# Designing a nanobody against a Chelonobacter oris racemase family protein

The target is an aspartate/glutamate racemase family protein from Chelonobacter oris.

Target sequence, possibly a single domain: MKTIGVIGGMSPESTALYYSKINRGVNLYLGKNHSADLLLHSVDFETIVELQKNGEWVQAGQLLAQSAVMLEKMGADGLLLAA

Starting nanobody, numbered sequentially along its chain: QVQLVESGGGLVQAGGSLRLSCAVSGRTSSISSMGWFRQAPGKEREFVAGIYLRFGLTYVADSAKGRFTISRDNAKNSVYLQMDSLKPEDTALYYCAAITERGIIFERDADAYDYWGQGTQVTVSS

Modelled complex:
Amino acid sequence: MKTIGVIGGMSPESTALYYSKINRGVNLYLGKNHSADLLLHSVDFETIVELQKNGEWVQAGQLLAQSAVMLEKMGADGLLLAA
Amino acid sequence: QVQLVESGGGLVQAGGSLRLSCAVSGRTSSISSMGWFRQAPGKEREFVAGIYLRFGLTYVADSAKGRFTISRDNAKNSVYLQMDSLKPEDTALYYCAAITERGIIFERDADAYDYWGQGTQVTVSS
């Protein structure tokens, strides 16, 4: 079973929907009580909102890059941006 | 739709270097990530390296770490695989592949890739 990495928090509400859909999809595929092997980094939404408002796209990308590196090092076999 | 064309393969001595190129055409703005895969005779395709184009984030498989580097040239719509310190075990047909699903940063599973090139042969002699 592959470990799925997710970068979320943008928004927290949409990330909760992604979480539910990923787990439901895995369960529909595998049956029984199967769920996703999942690592989530939910960033602080206000940090992203302020960077976007100020047009600081390079800085927003750097924050997401840090999350991606962390999740890959923790064993994620694939990474998804839940935005 | 997206079209991918690999080039740069060939015969090289062990310890040598090659640079593979993947020229990308069509709806290039729809591509979120690109990857290089390889398939040796009798083996499964395996992930070699990947790049998330939006932020230039790169990932290299453990078997190639420290020896291979993936990069891109946005002006030429091309992705490259620099292969150094080549070993006979690197002999394989190398493919570039693309994911158009927005939001996928990185994927080792070949089944996630929507578009594939025809492949370029790399042969490393001892």
């Amino acid at each position: 079973m592959k470990t799925i990495g997710v970068i979320g928090g943008m928004s927290p509400e949409s990330t909760a929907l992604y979480y539910s859909k990923i787990n439901r999809g895995v369960n529909l595929y595998l049956g029984k009580n199967h769920s996703a092997d999942l690592l989530l980094h939910s960033v602080d939404f206000e940090t992203i909102v302020e960077l976007q408002k100020n047009g600081e796209w390079v800085q927003a990308g750097q924050l997401l890059a840090q999350s991606a590196v962390m999740l890959e090092k923790m064993g994620a076999d694939g990474l998804l941006l839940a935005a | 739709q997206v079209q991918l064309v690999e080039s740069g393969g060939g015969l090289v001595q062990a310890g040598g270097s090659l640079r593979l190129s993947c020229a990308v055409s069509g709806r290039t703005s729809s591509i979120s990530s690109m990857g290089w895969f390889r398939q040796a005779p009798g083996k499964e395709r395996e992930f070699v390296a990947g790049i998330y184009l939006r932020f230039g984030l790169t990932y290299v498989a453990d078997s190639a770490k420290g020896r291979f580097t993936i990069s891109r040239d946005n002006a030429k719509n091309s992705v490259y695989l620099q292969m150094d310190s080549l070993k006979p075990e690197d002999t394989a047909l190398y493919y570039c592949a693309a994911i158009t699903e927005r939001g996928i940063i990185f994927e080792r599973d070949a089944d996630a890739y929507d578009y594939w090139g025809q492949g370029t042969q790399v042969t490393v002699s001892s």

All structures and binding changes described here are computed predictions, not experimental observations.

## Design 1

Q: E107Q removes the charge from the binder's E107, a CDR3 residue that forms a salt bridge with target K2. Is predicted binding better or worse than for the parent, the best design so far?

A: Neither; it looks about equal, so the starting nanobody remains the parent. Q107 only grazes target D77 and G78, while binder F106 gains packing against target E72. The salt bridge to K2 probably contributes little, or the new packing offsets its loss.

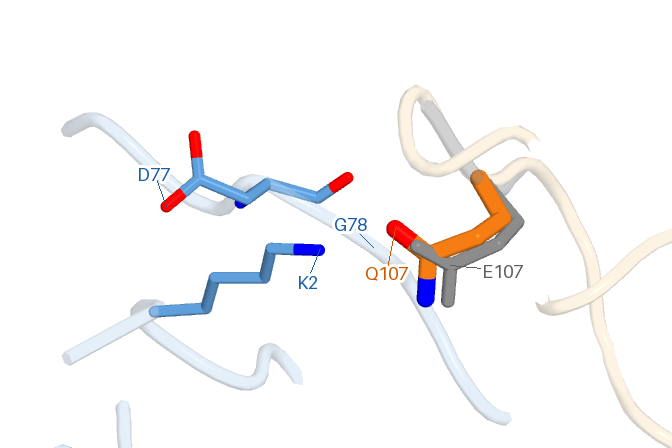
E107Q near target K2, D77 and G78, with the old side chain gray, the new one orange and target residues blue. Here and below, any dashes link polar atoms that lie close in one sampled model; the description keeps to bonds found in a majority of the models.

## Design 2

Q: The binder's I105, in CDR3, rests against target strand residues L79, L80 and L81 and shares a backbone hydrogen bond with L79. Would I105K leave binding unaffected?

A: No, predicted binding drops sharply, and the change is discarded. The variant cannot be placed reliably on the target, so its contacts are unknown. A likely cause is the cost of pushing a charged amine among leucines, which cannot replace the water it loses.

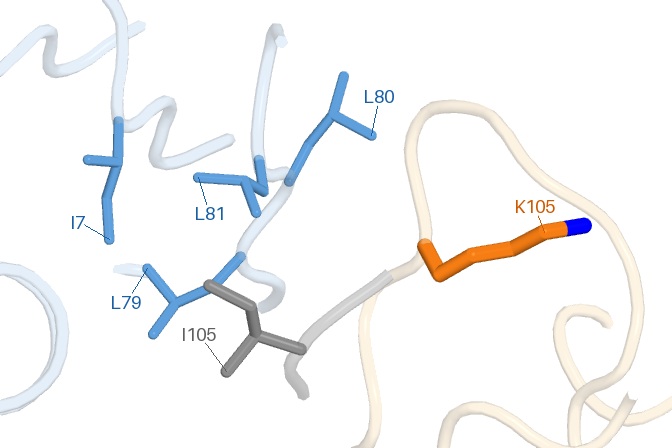
I105K overlaid on the parent's pose, with target I7, L79, L80 and L81.

## Design 3

Q: In CDR3, binder R108 forms salt bridges with target E72 and D77 and a hydrogen bond to the A76 backbone, while binder D109 brushes target K2. Does R108H+D109T enhance binding?

A: No, it reduces predicted binding, and the parent stays. No dependable bound structure emerges. Histidine is shorter than arginine and mostly neutral, so it plausibly loses the salt bridges, although this design cannot separate the two changes.

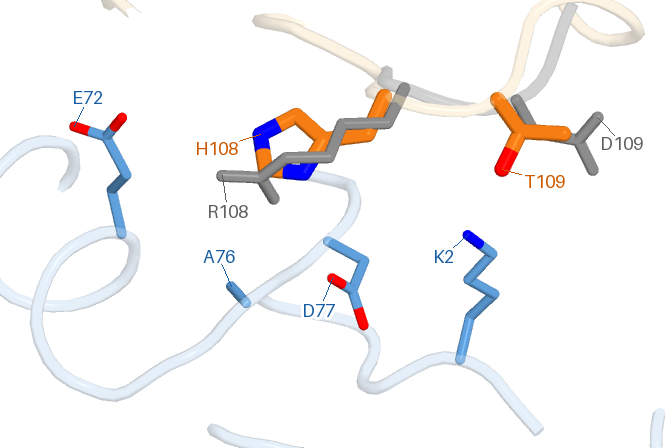
R108H+D109T with target K2, E72, A76 and D77.

## Design 4

Q: E107R+R108F reverses the binder charge facing target K2 and puts an aromatic ring in place of the arginine that engages target E72, A76 and D77. Is that a help, a hindrance or neither?

A: A hindrance, by prediction, and the pair is dropped. The new contacts are uncertain. R107 may repel the target's lysine, and F108 cannot form salt bridges with its acids; either or both could be responsible.

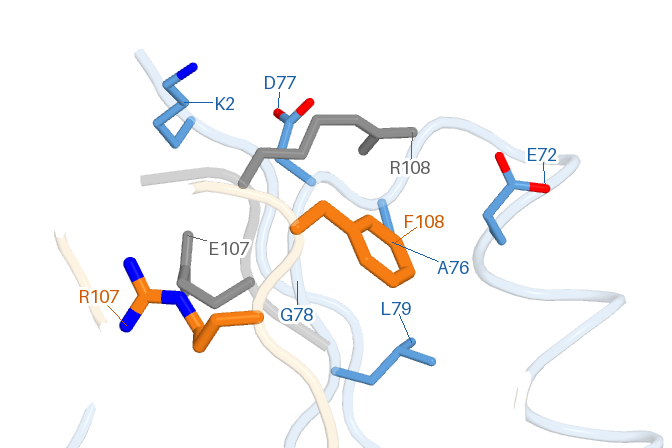
E107R+R108F with target K2, E72 and A76 through L79.

## Design 5

Q: I105L swaps the binder's isoleucine, lying against target L79, L80 and L81, for its isomer. Which tag fits: better, worse or tie?

A: Worse in predicted binding, so I105 stays. The variant has no well-defined position on the target. Hydrophobicity alone seems insufficient here. Isoleucine branches at its beta carbon, which suits an extended, strand-like backbone, whereas leucine branches farther out and may fit less neatly.

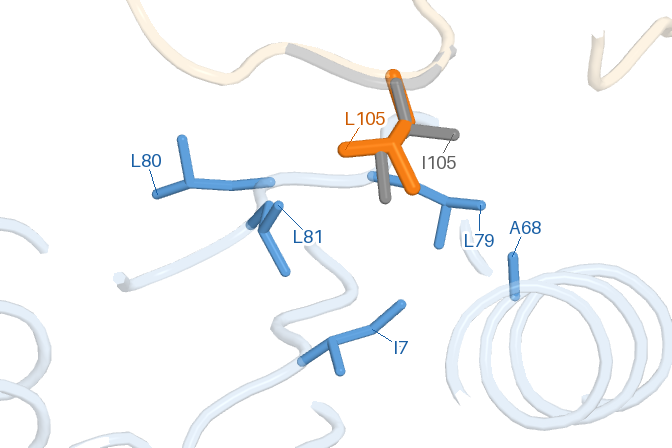
I105L with target I7, A68, L79, L80 and L81.

## Design 6

Q: Binder G103, in CDR3, makes a backbone hydrogen bond with target L81. Does G103P leave binding better or worse than in the parent?

A: Neither; modelled binding is about equal, and glycine is retained. P103 keeps the hydrogen bond and packs against target Y18 and L81, and binder F106 picks up target E72. Proline has no amide hydrogen but can still accept a bond through its carbonyl, which may explain why it is tolerated. The added contacts bring no clear gain.

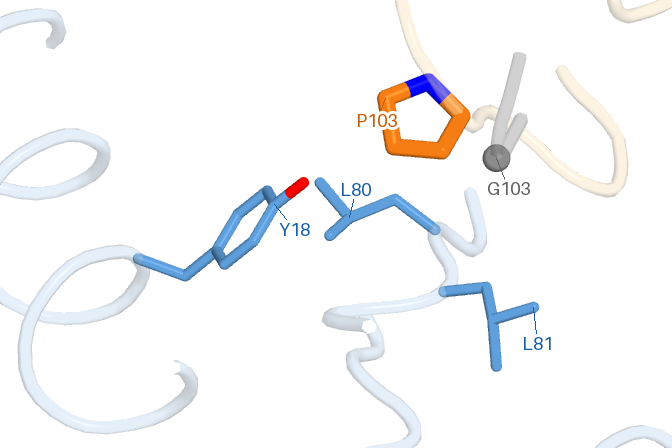
G103P with target Y18, L80 and L81.

## Design 7

Q: I105V shortens the binder side chain that lies along target L79, L80 and L81. Is it true that binding would be unaffected?

A: Yes, predicted binding is essentially unaffected, and the parent stands. V105 keeps the backbone bond with target L79 and the packing against L79 and L81, losing that against L80. Since valine is tolerated where leucine and lysine are not, the position appears to favor a beta-branched hydrophobic residue.

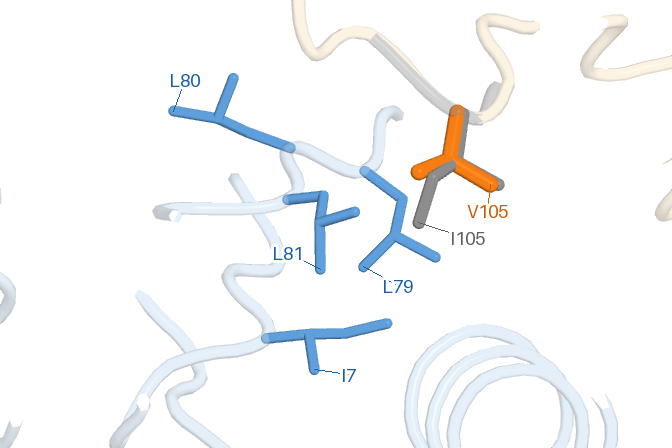
I105V with target I7, L79, L80 and L81.

## Design 8

Q: The binder's D109 makes only glancing contact with target K2. Does D109S enhance binding?

A: No, computed binding is about the same, and the change is not kept. S109 skims target K2 just as lightly, and binder F106 gains contact with target E72. The charge at 109 looks dispensable. That points toward R108H as the trouble in design 3, though threonine at 109 is not tested alone.

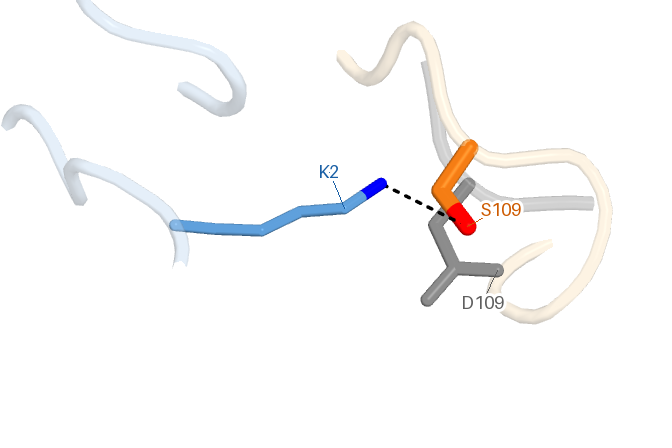
D109S with target K2.

## Design 9

Q: Binder F106, in CDR3, lies against target D77, G78 and L79 and bonds to L79 backbone to backbone. What is the verdict on F106H: help, hindrance or neither?

A: A hindrance to predicted binding, so F106 stays. The modelled complex is too uncertain to show new contacts. Histidine keeps a flat ring but is smaller and more polar, so it probably covers this patch less well.

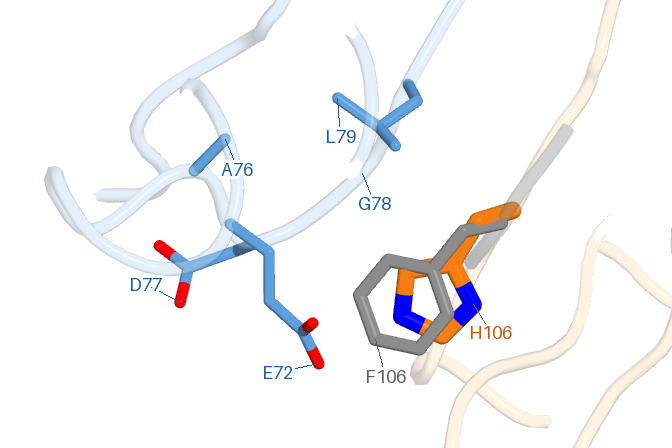
F106H with target E72 and A76 through L79.

## Design 10

Q: Y59R replaces a tyrosine in the binder's CDR2 that packs against target L79. Is the variant better, worse or tied?

A: Worse, as modelled, and it is set aside. No convincing placement is found. A long, positively charged side chain may sit poorly beside the target's leucine, even with the acidic target E72 nearby.

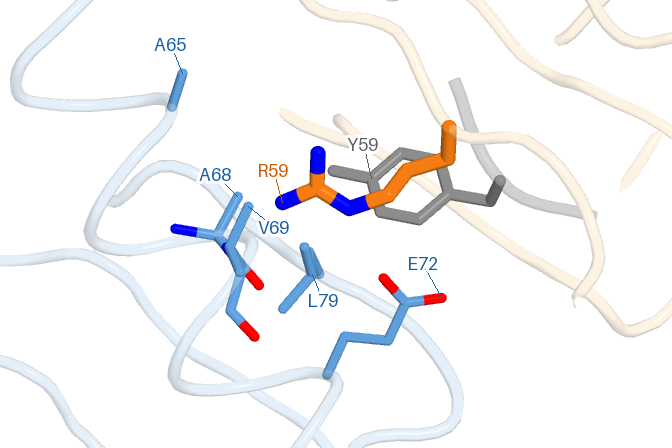
Y59R with target A65, A68, V69, E72 and L79.

## Design 11

Q: Binder F55, in CDR2, leans on target G61 and the helix residue L64. Is the F55N variant expected to hold the target more tightly or less tightly than the parent does?

A: Neither; predicted binding looks about equal, and the parent is unchanged. N55 has no persistent contact with the target, while binder F106 again gains target E72. Losing a whole aromatic ring at so little cost suggests that this contact is peripheral.

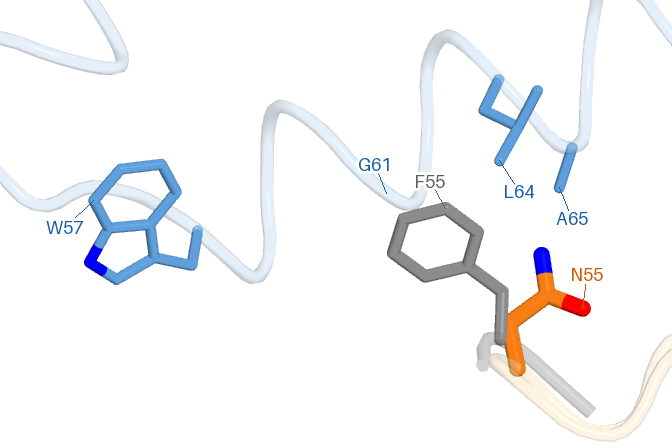
F55N with target W57, G61, L64 and A65.

## Design 12

Q: R108K keeps the positive charge of the binder residue that pairs with target E72 and D77 and bonds to the A76 backbone. Would binding be unaffected?

A: No, binding is predicted to rise, and this design becomes the parent. K108 keeps the salt bridge with target E72, gives up the D77 salt bridge and the A76 bond, and forms a backbone hydrogen bond with D77. Binder F106 trades packing against target D77 for E72. That E72 contact also appears in neutral designs, so the likelier explanation is that lysine lets the CDR3 backbone pair farther along the target.

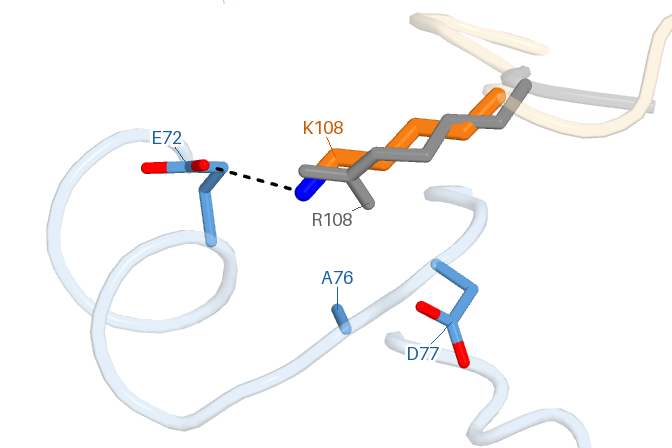
R108K with target E72, A76 and D77.

## Design 13

Q: Binder F106 now contacts target E72, G78 and L79 and retains its backbone bond with L79. Does F106S enhance binding?

A: No, it greatly reduces predicted binding, and the R108K parent stays. The variant finds no reliable seat on the target. Serine could in principle make the same backbone bond, so the missing ring is the probable cause. The milder loss with histidine also fits a need for a large nonpolar surface.

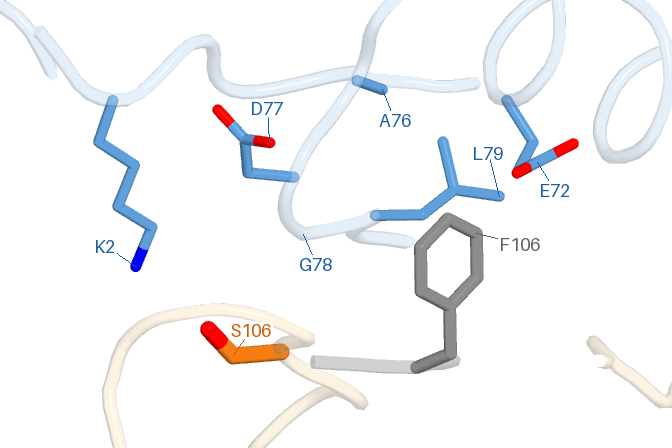
F106S overlaid on the parent's pose, with target K2, E72 and A76 through L79.

## Design 14

Q: In this parent, binder Y59 only brushes target A68, E72 and L79. Is Y59T a help, a hindrance or neither?

A: A large help to predicted binding, and Y59T joins R108K in the parent. T59 packs against target E72, and binder F106 regains target D77. These modest contact changes do not fully explain so large a gain. A compact residue may let the binder settle closer to the target helix than either tyrosine or arginine allows.

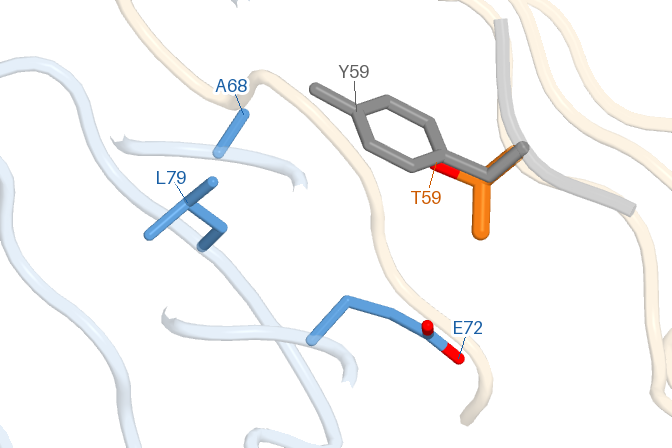
Y59T with target A68, E72 and L79.

## Design 15

Q: In CDR2, binder F55 rests on target G61 and L64, and binder L57 on target A65. Which tag suits F55L+L57I: better, worse or tie?

A: Better, by prediction, and both changes are carried forward. L55 just reaches target L64, while I57 packs against both L64 and A65. Isoleucine may fit the helix more snugly, taking over a contact from the ring at 55. Neither change is tried alone, so the credit belongs to the pair.

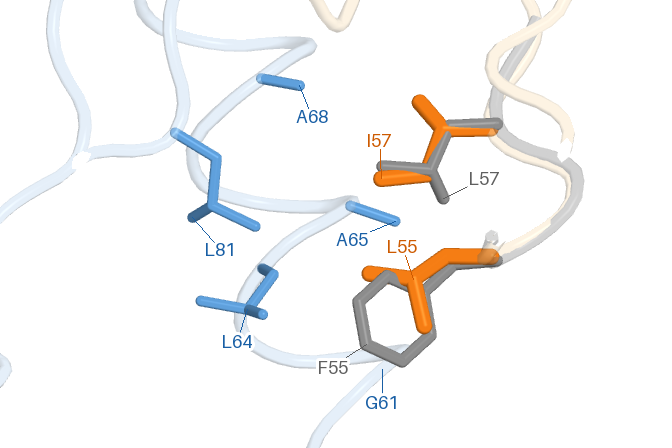
F55L+L57I with target G61, L64, A65, A68 and L81.

## Design 16

Q: Binder K108 packs against target E72 and D77, with a salt bridge to the former and a backbone bond to the latter. Does K108R leave binding better or worse than in the parent?

A: Far worse in the prediction, so lysine stays. R108 keeps the salt bridge and backbone bond and adds a hydrogen bond to the target A76 backbone, but lacks lysine's packing. Binder L55 gains packing against target G61 and L64.

Around target E72, binder T59 switches from packing to a hydrogen bond, the binder's framework K65 loses a salt bridge, and its framework D62 loses a close like-charge approach. The bulkier arginine may disturb the fit around E72, though this mix of gains and losses does not clearly account for the size of the drop.

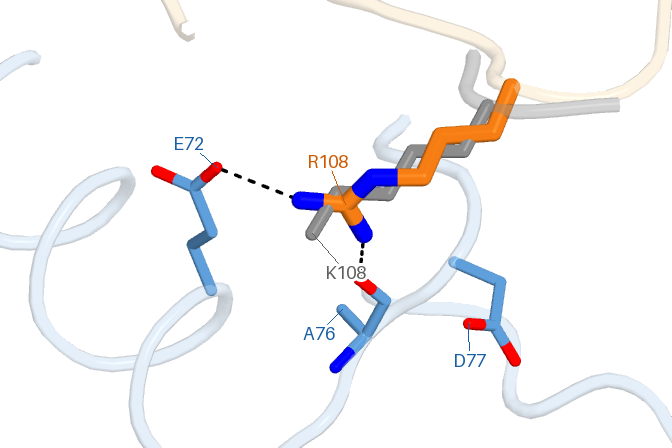
K108R with target E72, A76 and D77.

## What this target wants from a binder

The best design overall is F55L+L57I+Y59T+R108K. It is predicted to bind far better than the starting nanobody, and its interface is modelled with confidence.

Its sequence: QVQLVESGGGLVQAGGSLRLSCAVSGRTSSISSMGWFRQAPGKEREFVAGIYLRLGITTVADSAKGRFTISRDNAKNSVYLQMDSLKPEDTALYYCAAITERGIIFEKDADAYDYWGQGTQVTVSS

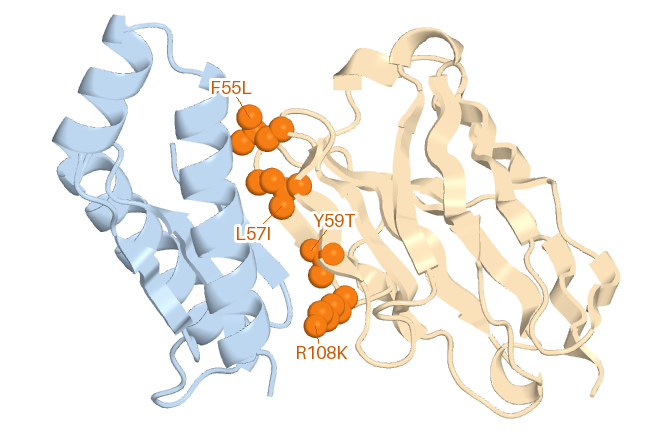
The whole final complex, with the target pale blue, the binder pale orange and the side chains of F55L+L57I+Y59T+R108K as orange spheres.

The predictions favor a CDR3 that pairs its backbone with target D77, L79 and L81, through binder positions 103, 105, 106 and 108. They favor a beta-branched hydrophobic side chain at 105, either isoleucine or valine, and phenylalanine at 106. At 108, lysine is preferred to arginine in both backgrounds tested.

Along the target helix, they favor a compact threonine at binder position 59, which joins binder K65, F106 and K108 around target E72. Binder I57, favored together with L55, covers target L64 and A65, and binder Y52 rests against target L81. The contributions of binder Y52 and K65 are untested.

Binder positions 55, 103, 107 and 109 each tolerate a quite different residue with little predicted effect. The changes to avoid are lysine or leucine at 105, smaller polar residues at 106, arginine at 59 or 108 and, on the evidence of paired changes only, loss of the positive charge at 108.